Minibinder design against a Woesebacteria IF-2 domain-containing protein

Target sequence: MGKLKEGEIAVFLKAESLGSLEALLGSLPAGIIVVGAGAGDVSQSDVLNAKSLNARIFAFEVAVSANVAKLAESEGLHIEKFEVIYKLLERLGELLKKGQIEILGKAEILVTFPFNNKKVAGCKALEGKISKNDLIIVKRGEKEIGMARAVSMKRQKNELTEAKAGEEFGVIFEPQLDFEIGDVLVSVRK

Starting binder sequence: SERLRRAEEAIRASLRRNPALARRGHKEIGESIVRFVRAEYPDAGEDFLESIYRMTVRELERLAQ

The predicted pose of the binder on its target:
């Protein structure tokens, strides 16, 4: 499978029947690239194929067993289930609008300190992970304060490359943002 | 020292401006802030660190009311 164009989303489709699959294929919004499709429940083979094609799995009116879901999680693969076609299409539309942004982790700012001409944020990771050089969106409630790179991460003066959920870390941003205690960091991939 | 006093007031002011943390475990937040303060100000005495802890928990309790 070749490279995707900017904004395109690769998907692997599973539907209850060939008829349902054809209806789904005929309704896809522009920008969705179908890299695989089939009828029936999602299999471990589907997960591995979708992973190799760097695609998300969309499952329409089919099952995903606990074993298949666990395999997908271990491979970092997204499987999304739907019972209503327009909900699936809405989700695809949302991904296309946000499709350049994947959330990798979140953290909360607990304290700030001055550091030369910059400000250090003392944080605790809430979910996923935050990695050095990630693109970070800083939010205050629903408001986006700004975007920056996590150019330095430390824990008790030691350099870090990442912080997982529950871990504390200090971070310096470039550019410097006007962050405050209680702000949420959202690490994203674009 | 003046540096430590400024840090204490900055933390107090930030807690008052941003009550979101008041819904969290107050003692846990206080302990986390003390760990960050200790790391950033390694020569801070234990009396100062305890003052930061008590101030943090008290402010969070007040904001939670």
């Amino acid at each position: 499978m070749g490279k995707l164009k900017e904004g395109e989303i690769a998907v692997f489709l599973k539907a209850e029947s060939l008829g349902s699959l054809e209806a789904l294929l005929g309704s896809l919004p522009a920008g969705i690239i179908v890299v695989g499709a089939g009828a029936g429940d999602v299999s471990q083979s589907d997960v591995l194929n979708a992973k190799s094609l760097n695609a998300r799995i969309f499952a329409f009116e089919v099952a995903v067993s606990a074993n298949v879901a666990k395999l997908a999680e271990s491979e970092g693969l997204h499987i999304e289930k739907f019972e209503v076609i327009y909900k699936l299409l809405e989700r695809l539309g949302e991904l296309l609008k946000k499709g350049q942004i994947e959330i990798l982790g979140k953290a909360e700012i607990l304290v700030t300190f001055p550091f030369n001409n910059k400000k250090v944020a003392g944080c605790k990771a809430l979910e996923g992970k935050i990695s050095k050089n990630d693109l970070i969106i800083v939010k205050r409630g629903e408001k986006e304060i700004g975007m920056a790179r996590a150019v330095s991460m430390k824990r008790q003066k030691n350099e870090l490359t990442e912080a997982k959920a529950g871990e504390e870390f200090g971070v310096i941003f470039e550019p410097q943002l006007d962050f405050e205690i209680g702000d949420v960091l959202v690490s994203v991939r674009k | 020292s003046e540096r430590l006093r400024r840090a204490e007031e900055a933390i107090r002011a930030s807690l008052r401006r941003n009550p979101a943390l008041a819904r969290r475990g107050h003692k846990e937040i206080g302990e986390s802030i003390v760990r960050f303060v200790r790391a950033e100000y390694p020569d801070a005495g234990e009396d100062f660190l305890e003052s930061i802890y008590r101030m943090t928990v008290r402010e969070l309790e007040r904001l939670a009311q």

The target is a translation initiation factor IF-2 domain-containing protein from Candidatus Woesebacteria. The site lies mostly on strands, with hydrophobic L110, V111, F113 and I181 alongside acidic E108, E168 and E180. The binder is helical and 65 residues long, so every residue numbered above 100 is the target's. All structures and binding outcomes here come from computation, not experiment. Each step mutates the working design, meaning the best binder so far.

Step 1 is N18→L/E40→S. N18, in a loop, hydrogen-bonds to E180 and touches I181, while E40, on helix 3, rests against F113. Carrying these mutations, the binder is predicted to attach far less firmly, and they are dropped. No reliable bound structure emerges. Leucine cannot make the side-chain hydrogen bond and serine offers F113 little surface, so either could be responsible.

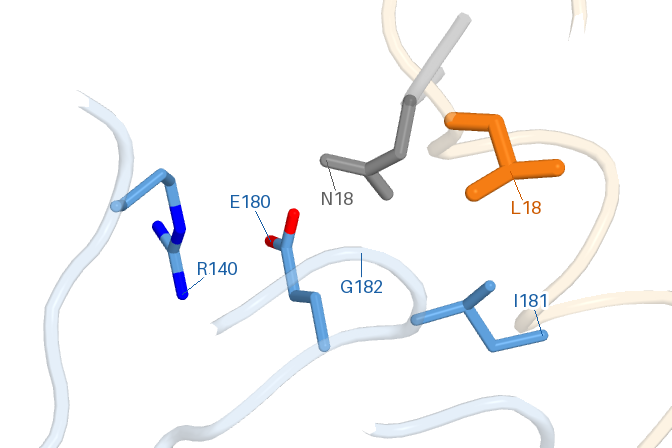
N18→L near target E180 and I181, with the old side chain gray, the new one orange and target residues blue. Each close-up shows one of several predicted models, with close polar atoms joined by dashes; some don't hold up in repeat predictions, and the text doesn't count them.

Step 2 is F36→V/V37→I, both on helix 3. F36 lies across V111, F113, G122, C123, E168 and F169, and V37 meets F113. Introduced into the binder, the pair lowers predicted affinity and is not kept. The binder's placement becomes uncertain, plausibly because valine cannot span the surface the ring covers.

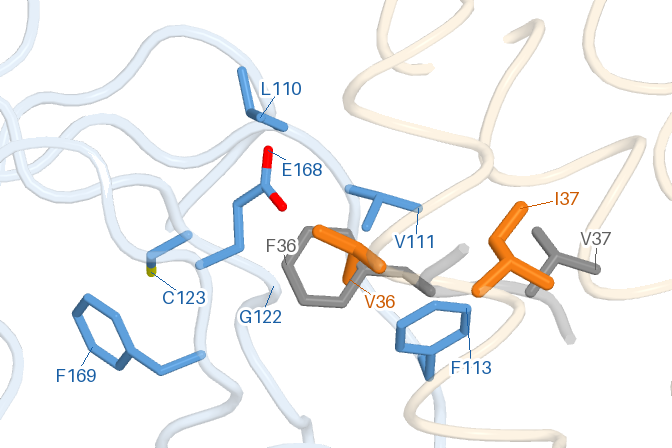
F36→V/V37→I with target V111, F113, G122 and F169.

Step 3 concerns S14→E/N18→H. S14, on helix 1, touches I181, as does N18, which also hydrogen-bonds to E180. The pair helps predicted binding and enters the working design. E14 stays against I181, H18 keeps both asparagine contacts while also packing against E180, and binder I29 now reaches L110. Extra packing with the hydrogen bond intact may explain the gain, though neither mutation is tested alone.

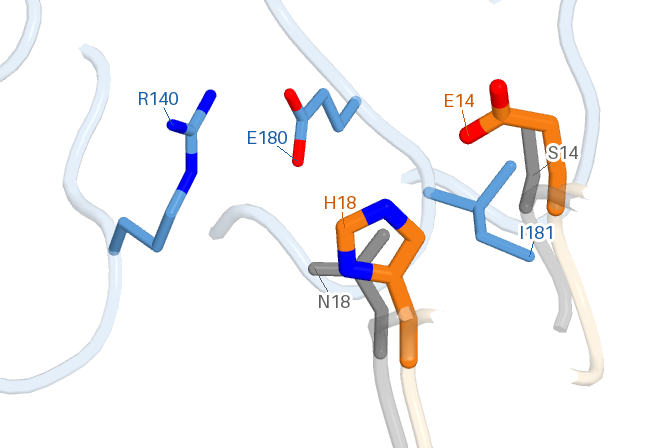
S14→E/N18→H beside target R140, E180 and I181.

Step 4, R24→P/E40→I, replaces a loop arginine salt-bridged to E108 and the glutamate beside F113. The model reports severely impaired binding, so the working design stands. With no dependable pose, the cause is open, but proline removes the charge and may distort the loop.

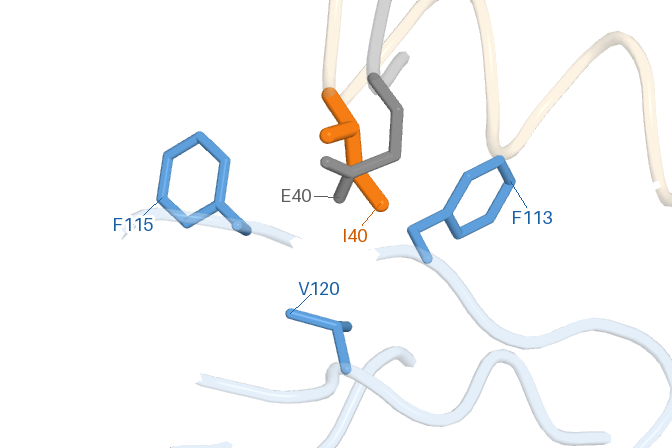
E40→I facing target F113, F115 and V120.

Step 5 is R24→Q/F36→M, at the E108 salt bridge and the ring lying over V111 and G122. In the working design, this pair seems from the prediction to be highly unfavorable, and it is discarded. The model cannot settle on a complex. Neutral glutamine and flexible methionine may be poor substitutes for a charge and a flat ring.

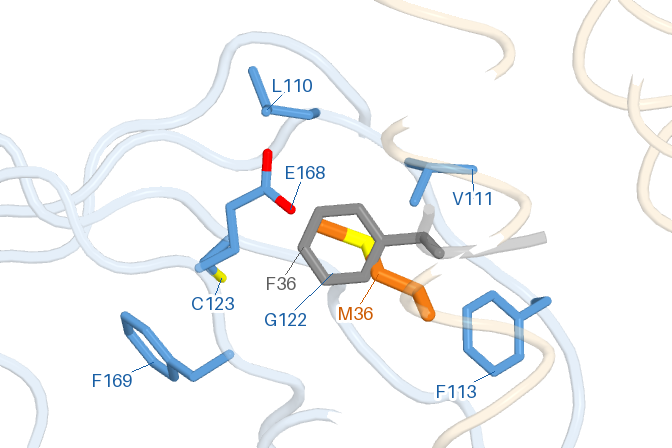
F36→M among target V111, F113, G122 and C123.

Step 6 is E14→V/S32→V. E14 touches I181, and S32, on helix 3, hydrogen-bonds to E168. This variant is computed to engage the target much less strongly than the working design, which is retained. Its position is unresolved, but valine has no hydroxyl to offer E168, and two β-branched residues may also weaken the helices.

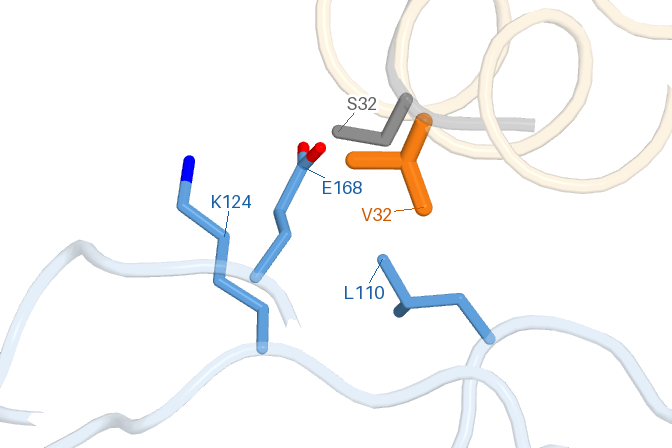
S32→V overlaid on the earlier pose, near target L110, K124 and E168.

Step 7 is R35→E/F36→N/V37→A. Along helix 3, R35 forms a salt bridge with E168, F36 covers the patch around G122, and V37 touches F113. With all three mutations, the binder is expected to hold far less firmly, and none is kept. No trustworthy pose results. Charge repulsion from E168 and lost hydrophobic surface are both likely costs.

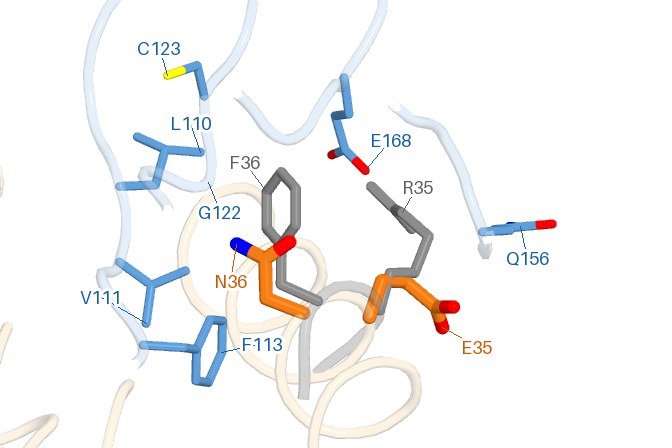
R35→E/F36→N superimposed on the earlier pose, with target V111, F113 and E168.

Step 8 is E14→K/L21→I. E14 adjoins I181, and L21, on helix 2, contacts E108, L110, I181 and G182. Once introduced, the mutations badly compromise predicted affinity and are set aside. One reverses a charge and the other alters side-chain branching, but there is no reliable structure to show which matters.

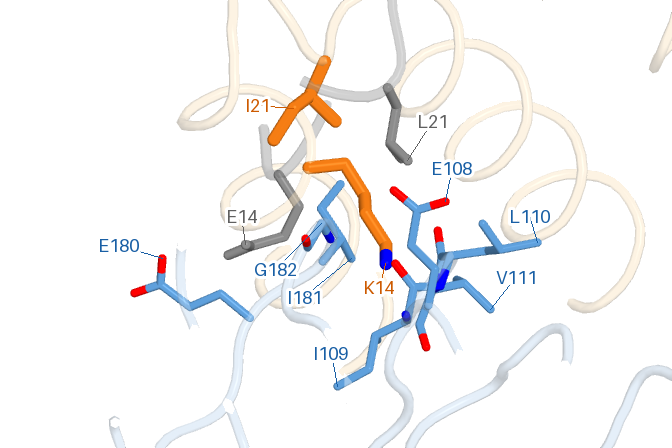
E14→K/L21→I laid over the earlier pose, near target E108, L110 and I181.

Step 9 brings us to R23→A/E40→F. R23, on helix 2, has no lasting target contact, and E40 touches only F113. The pair greatly helps modelled binding and is carried forward. A23 stays out of the interface, while F40 nestles among F113, F115, V120, K154, G170 and I172. On helix 1, A10 gains P114, I11 gains F113, and E14 hydrogen-bonds to the T112 backbone, although L21 on helix 2 lets go of E108, L110 and G182. An aromatic ring probably suits this largely hydrophobic patch better than a carboxylate, which is costly to bury. A contribution from A23 cannot be excluded.

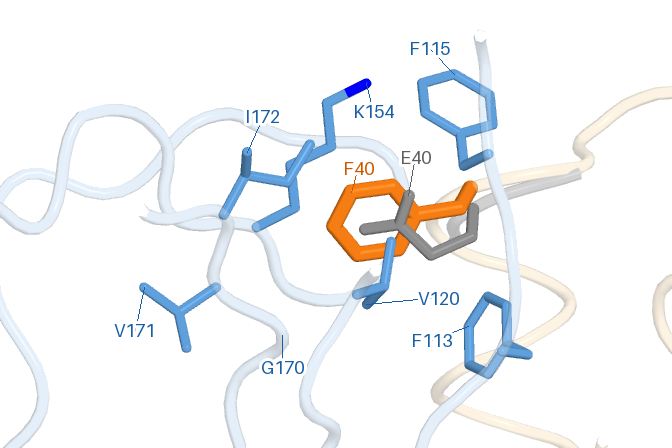
E40→F with target F113, F115, V120 and I172, the old binder overlaid on the new pose.

Step 10, R35→Q/F36→L, alters the E168 salt bridge and the ring spanning L110, V111, F113, G122, C123, E168 and F169. The model's verdict is greatly impaired binding, and the pair is dropped. Q35 only grazes E168, and L36 retains just V111, G122 and F169. New contacts from binder A39 to K154 and R155 apparently cannot compensate. Hydrophobicity alone may be insufficient at position 36, though the salt bridge is lost at the same time.

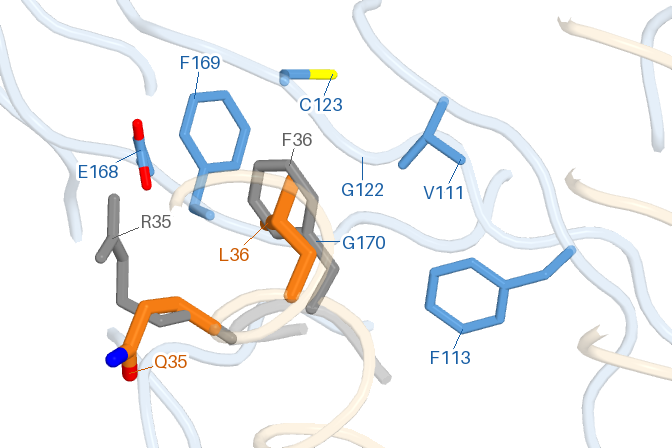
R35→Q/F36→L against target V111, F113, G122 and E168.

Step 11 is I11→L/R35→V/F36→R. I11 sits against V111 and F113, both also touched by F36, and R35 pairs with E168. The combination appears strongly unfavorable to computed binding and is not adopted. No convincing complex forms in the model. Placing arginine's charge on the hydrophobic patch is one plausible cause, and losing the salt bridge is another.

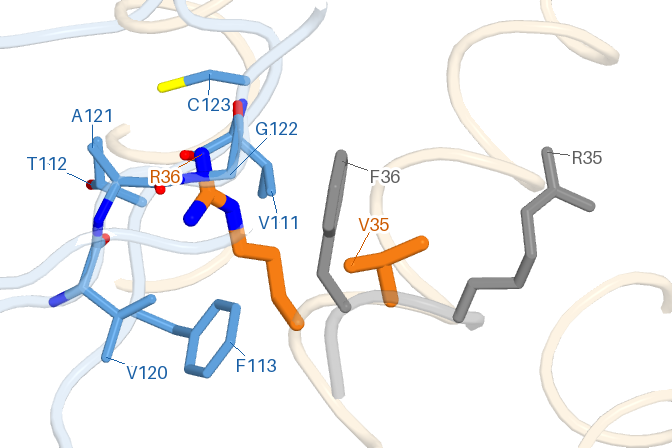
R35→V/F36→R placed on the earlier pose, by target V111, F113 and G122.

Step 12 is A20→E/L21→V/T56→V. L21 now touches only I181, while A20 on helix 2 and T56 on helix 4 make no consistent contact. The variant is predicted to engage the target more strongly than the working design, and replaces it. V21 merely brushes I181, and E20 and V56 remain off the interface, so the contacts do not explain the gain.

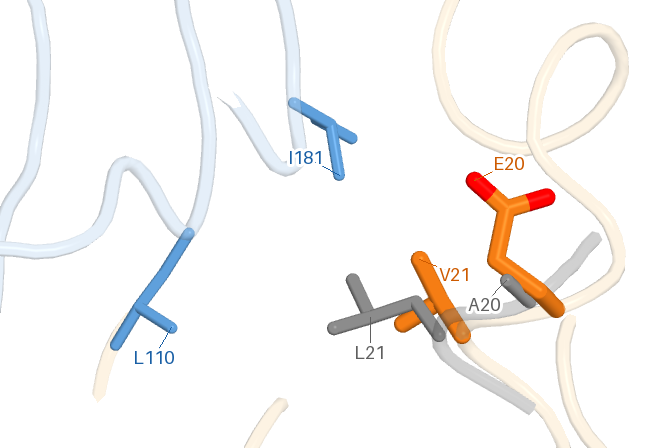
A20→E/L21→V with target L110 and I181.

Step 13 is E14→I/F40→K/P42→E. E14 hydrogen-bonds to T112 and to the backbones of T112 and I181, F40 occupies the patch around V120, and loop residue P42 touches K157. Bearing these mutations, the binder is predicted to attach much more weakly, so they are rejected. The pose is uncertain, but isoleucine cannot make those hydrogen bonds, and lysine probably suits the patch poorly.

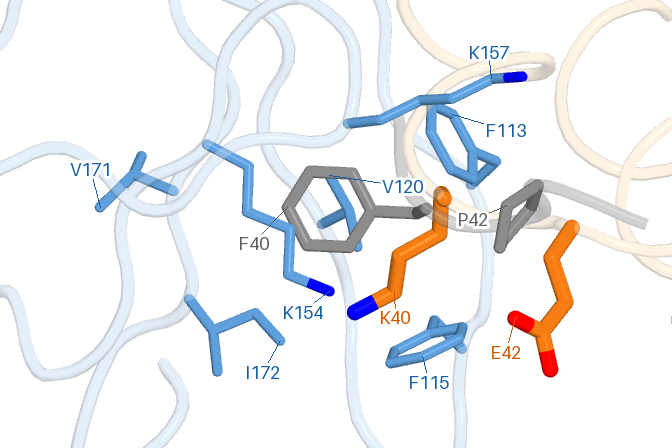
F40→K/P42→E mapped onto the earlier pose, near target F115, V120, K154 and K157.

Step 14, E14→F/F36→V, replaces that same hydrogen-bonding glutamate and the ring over G122. Together the mutations sharply reduce computed affinity and are left out. The binder shifts: F14 finds no stable partner, V36 misses L110, V111 and C123, and A10 and I11 lose their packing. Helix 1 seems to lose its hold, which added contacts at binder S32 and A39 do not offset.

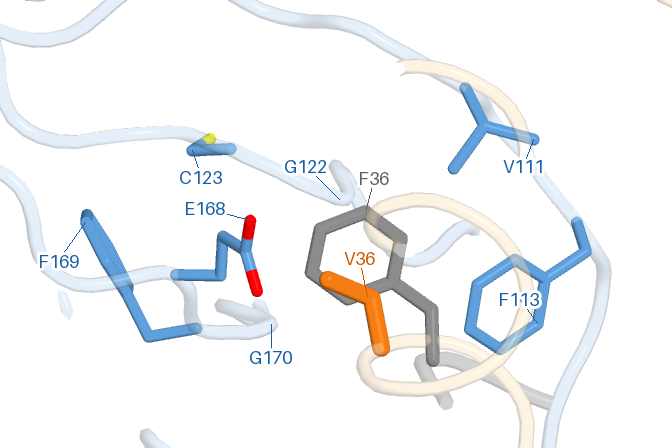
F36→V beside target V111, F113, G122 and F169.

Step 15 takes up R24→W/P42→E. R24 pairs with E108, and P42 leans on K157. Predicted binding hardly changes, and the working design stays. W24 lies against L110 and I181, while E42 keeps the K157 contact and forms a salt bridge with K154. These gains may roughly balance the lost E108 bridge.

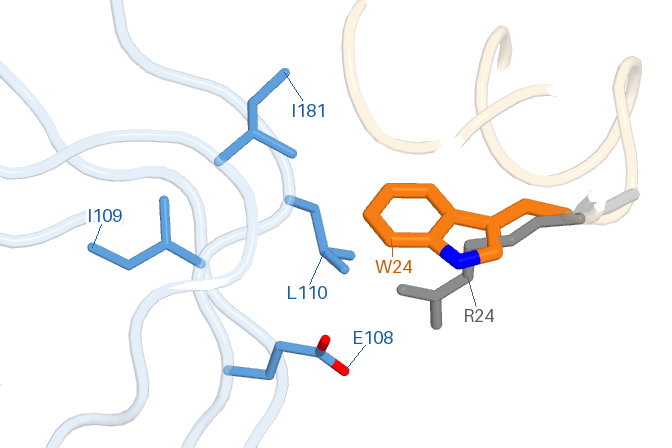
R24→W near target E108, L110 and I181.

The best design overall comes from step 12. It carries S14→E/N18→H/A20→E/L21→V/R23→A/E40→F/T56→V, has a confidently modelled interface, and is predicted to bind far better than the start.

Final binder sequence: SERLRRAEEAIRAELRRHPEVAARGHKEIGESIVRFVRAFYPDAGEDFLESIYRMVVRELERLAQ

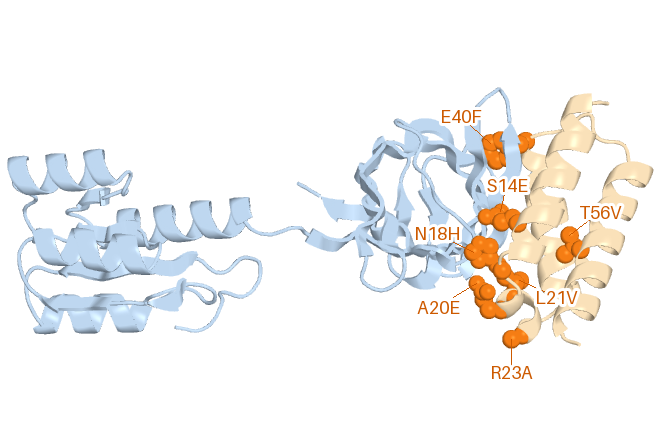
The final complex, with the target pale blue, the binder pale orange and side chains that differ from the start as orange spheres.

For this target, the predictions favor two aromatic anchors on binder helix 3: F36 over target V111, F113 and G122, and F40 against F115, V120 and I172. Binder I11, I33, V37 and Y41 add hydrophobic packing around them. At the edges, the favored side chains are polar, with E14 hydrogen-bonding to T112 and the nearby backbone, H18 to E180, and S32 and positively charged R35 meeting E168. Binder R24 pairs with E108, although tryptophan is tolerated there alongside P42→E.

The predictions argue against nonaromatic replacements for binder F36, hydrophobic or positive residues at 14, loss of the positive charge at 35, and serine, isoleucine or lysine at 40. All of these were tried alongside other mutations, so the individual preferences remain inferences, with the repeated losses at position 36 giving the firmest evidence.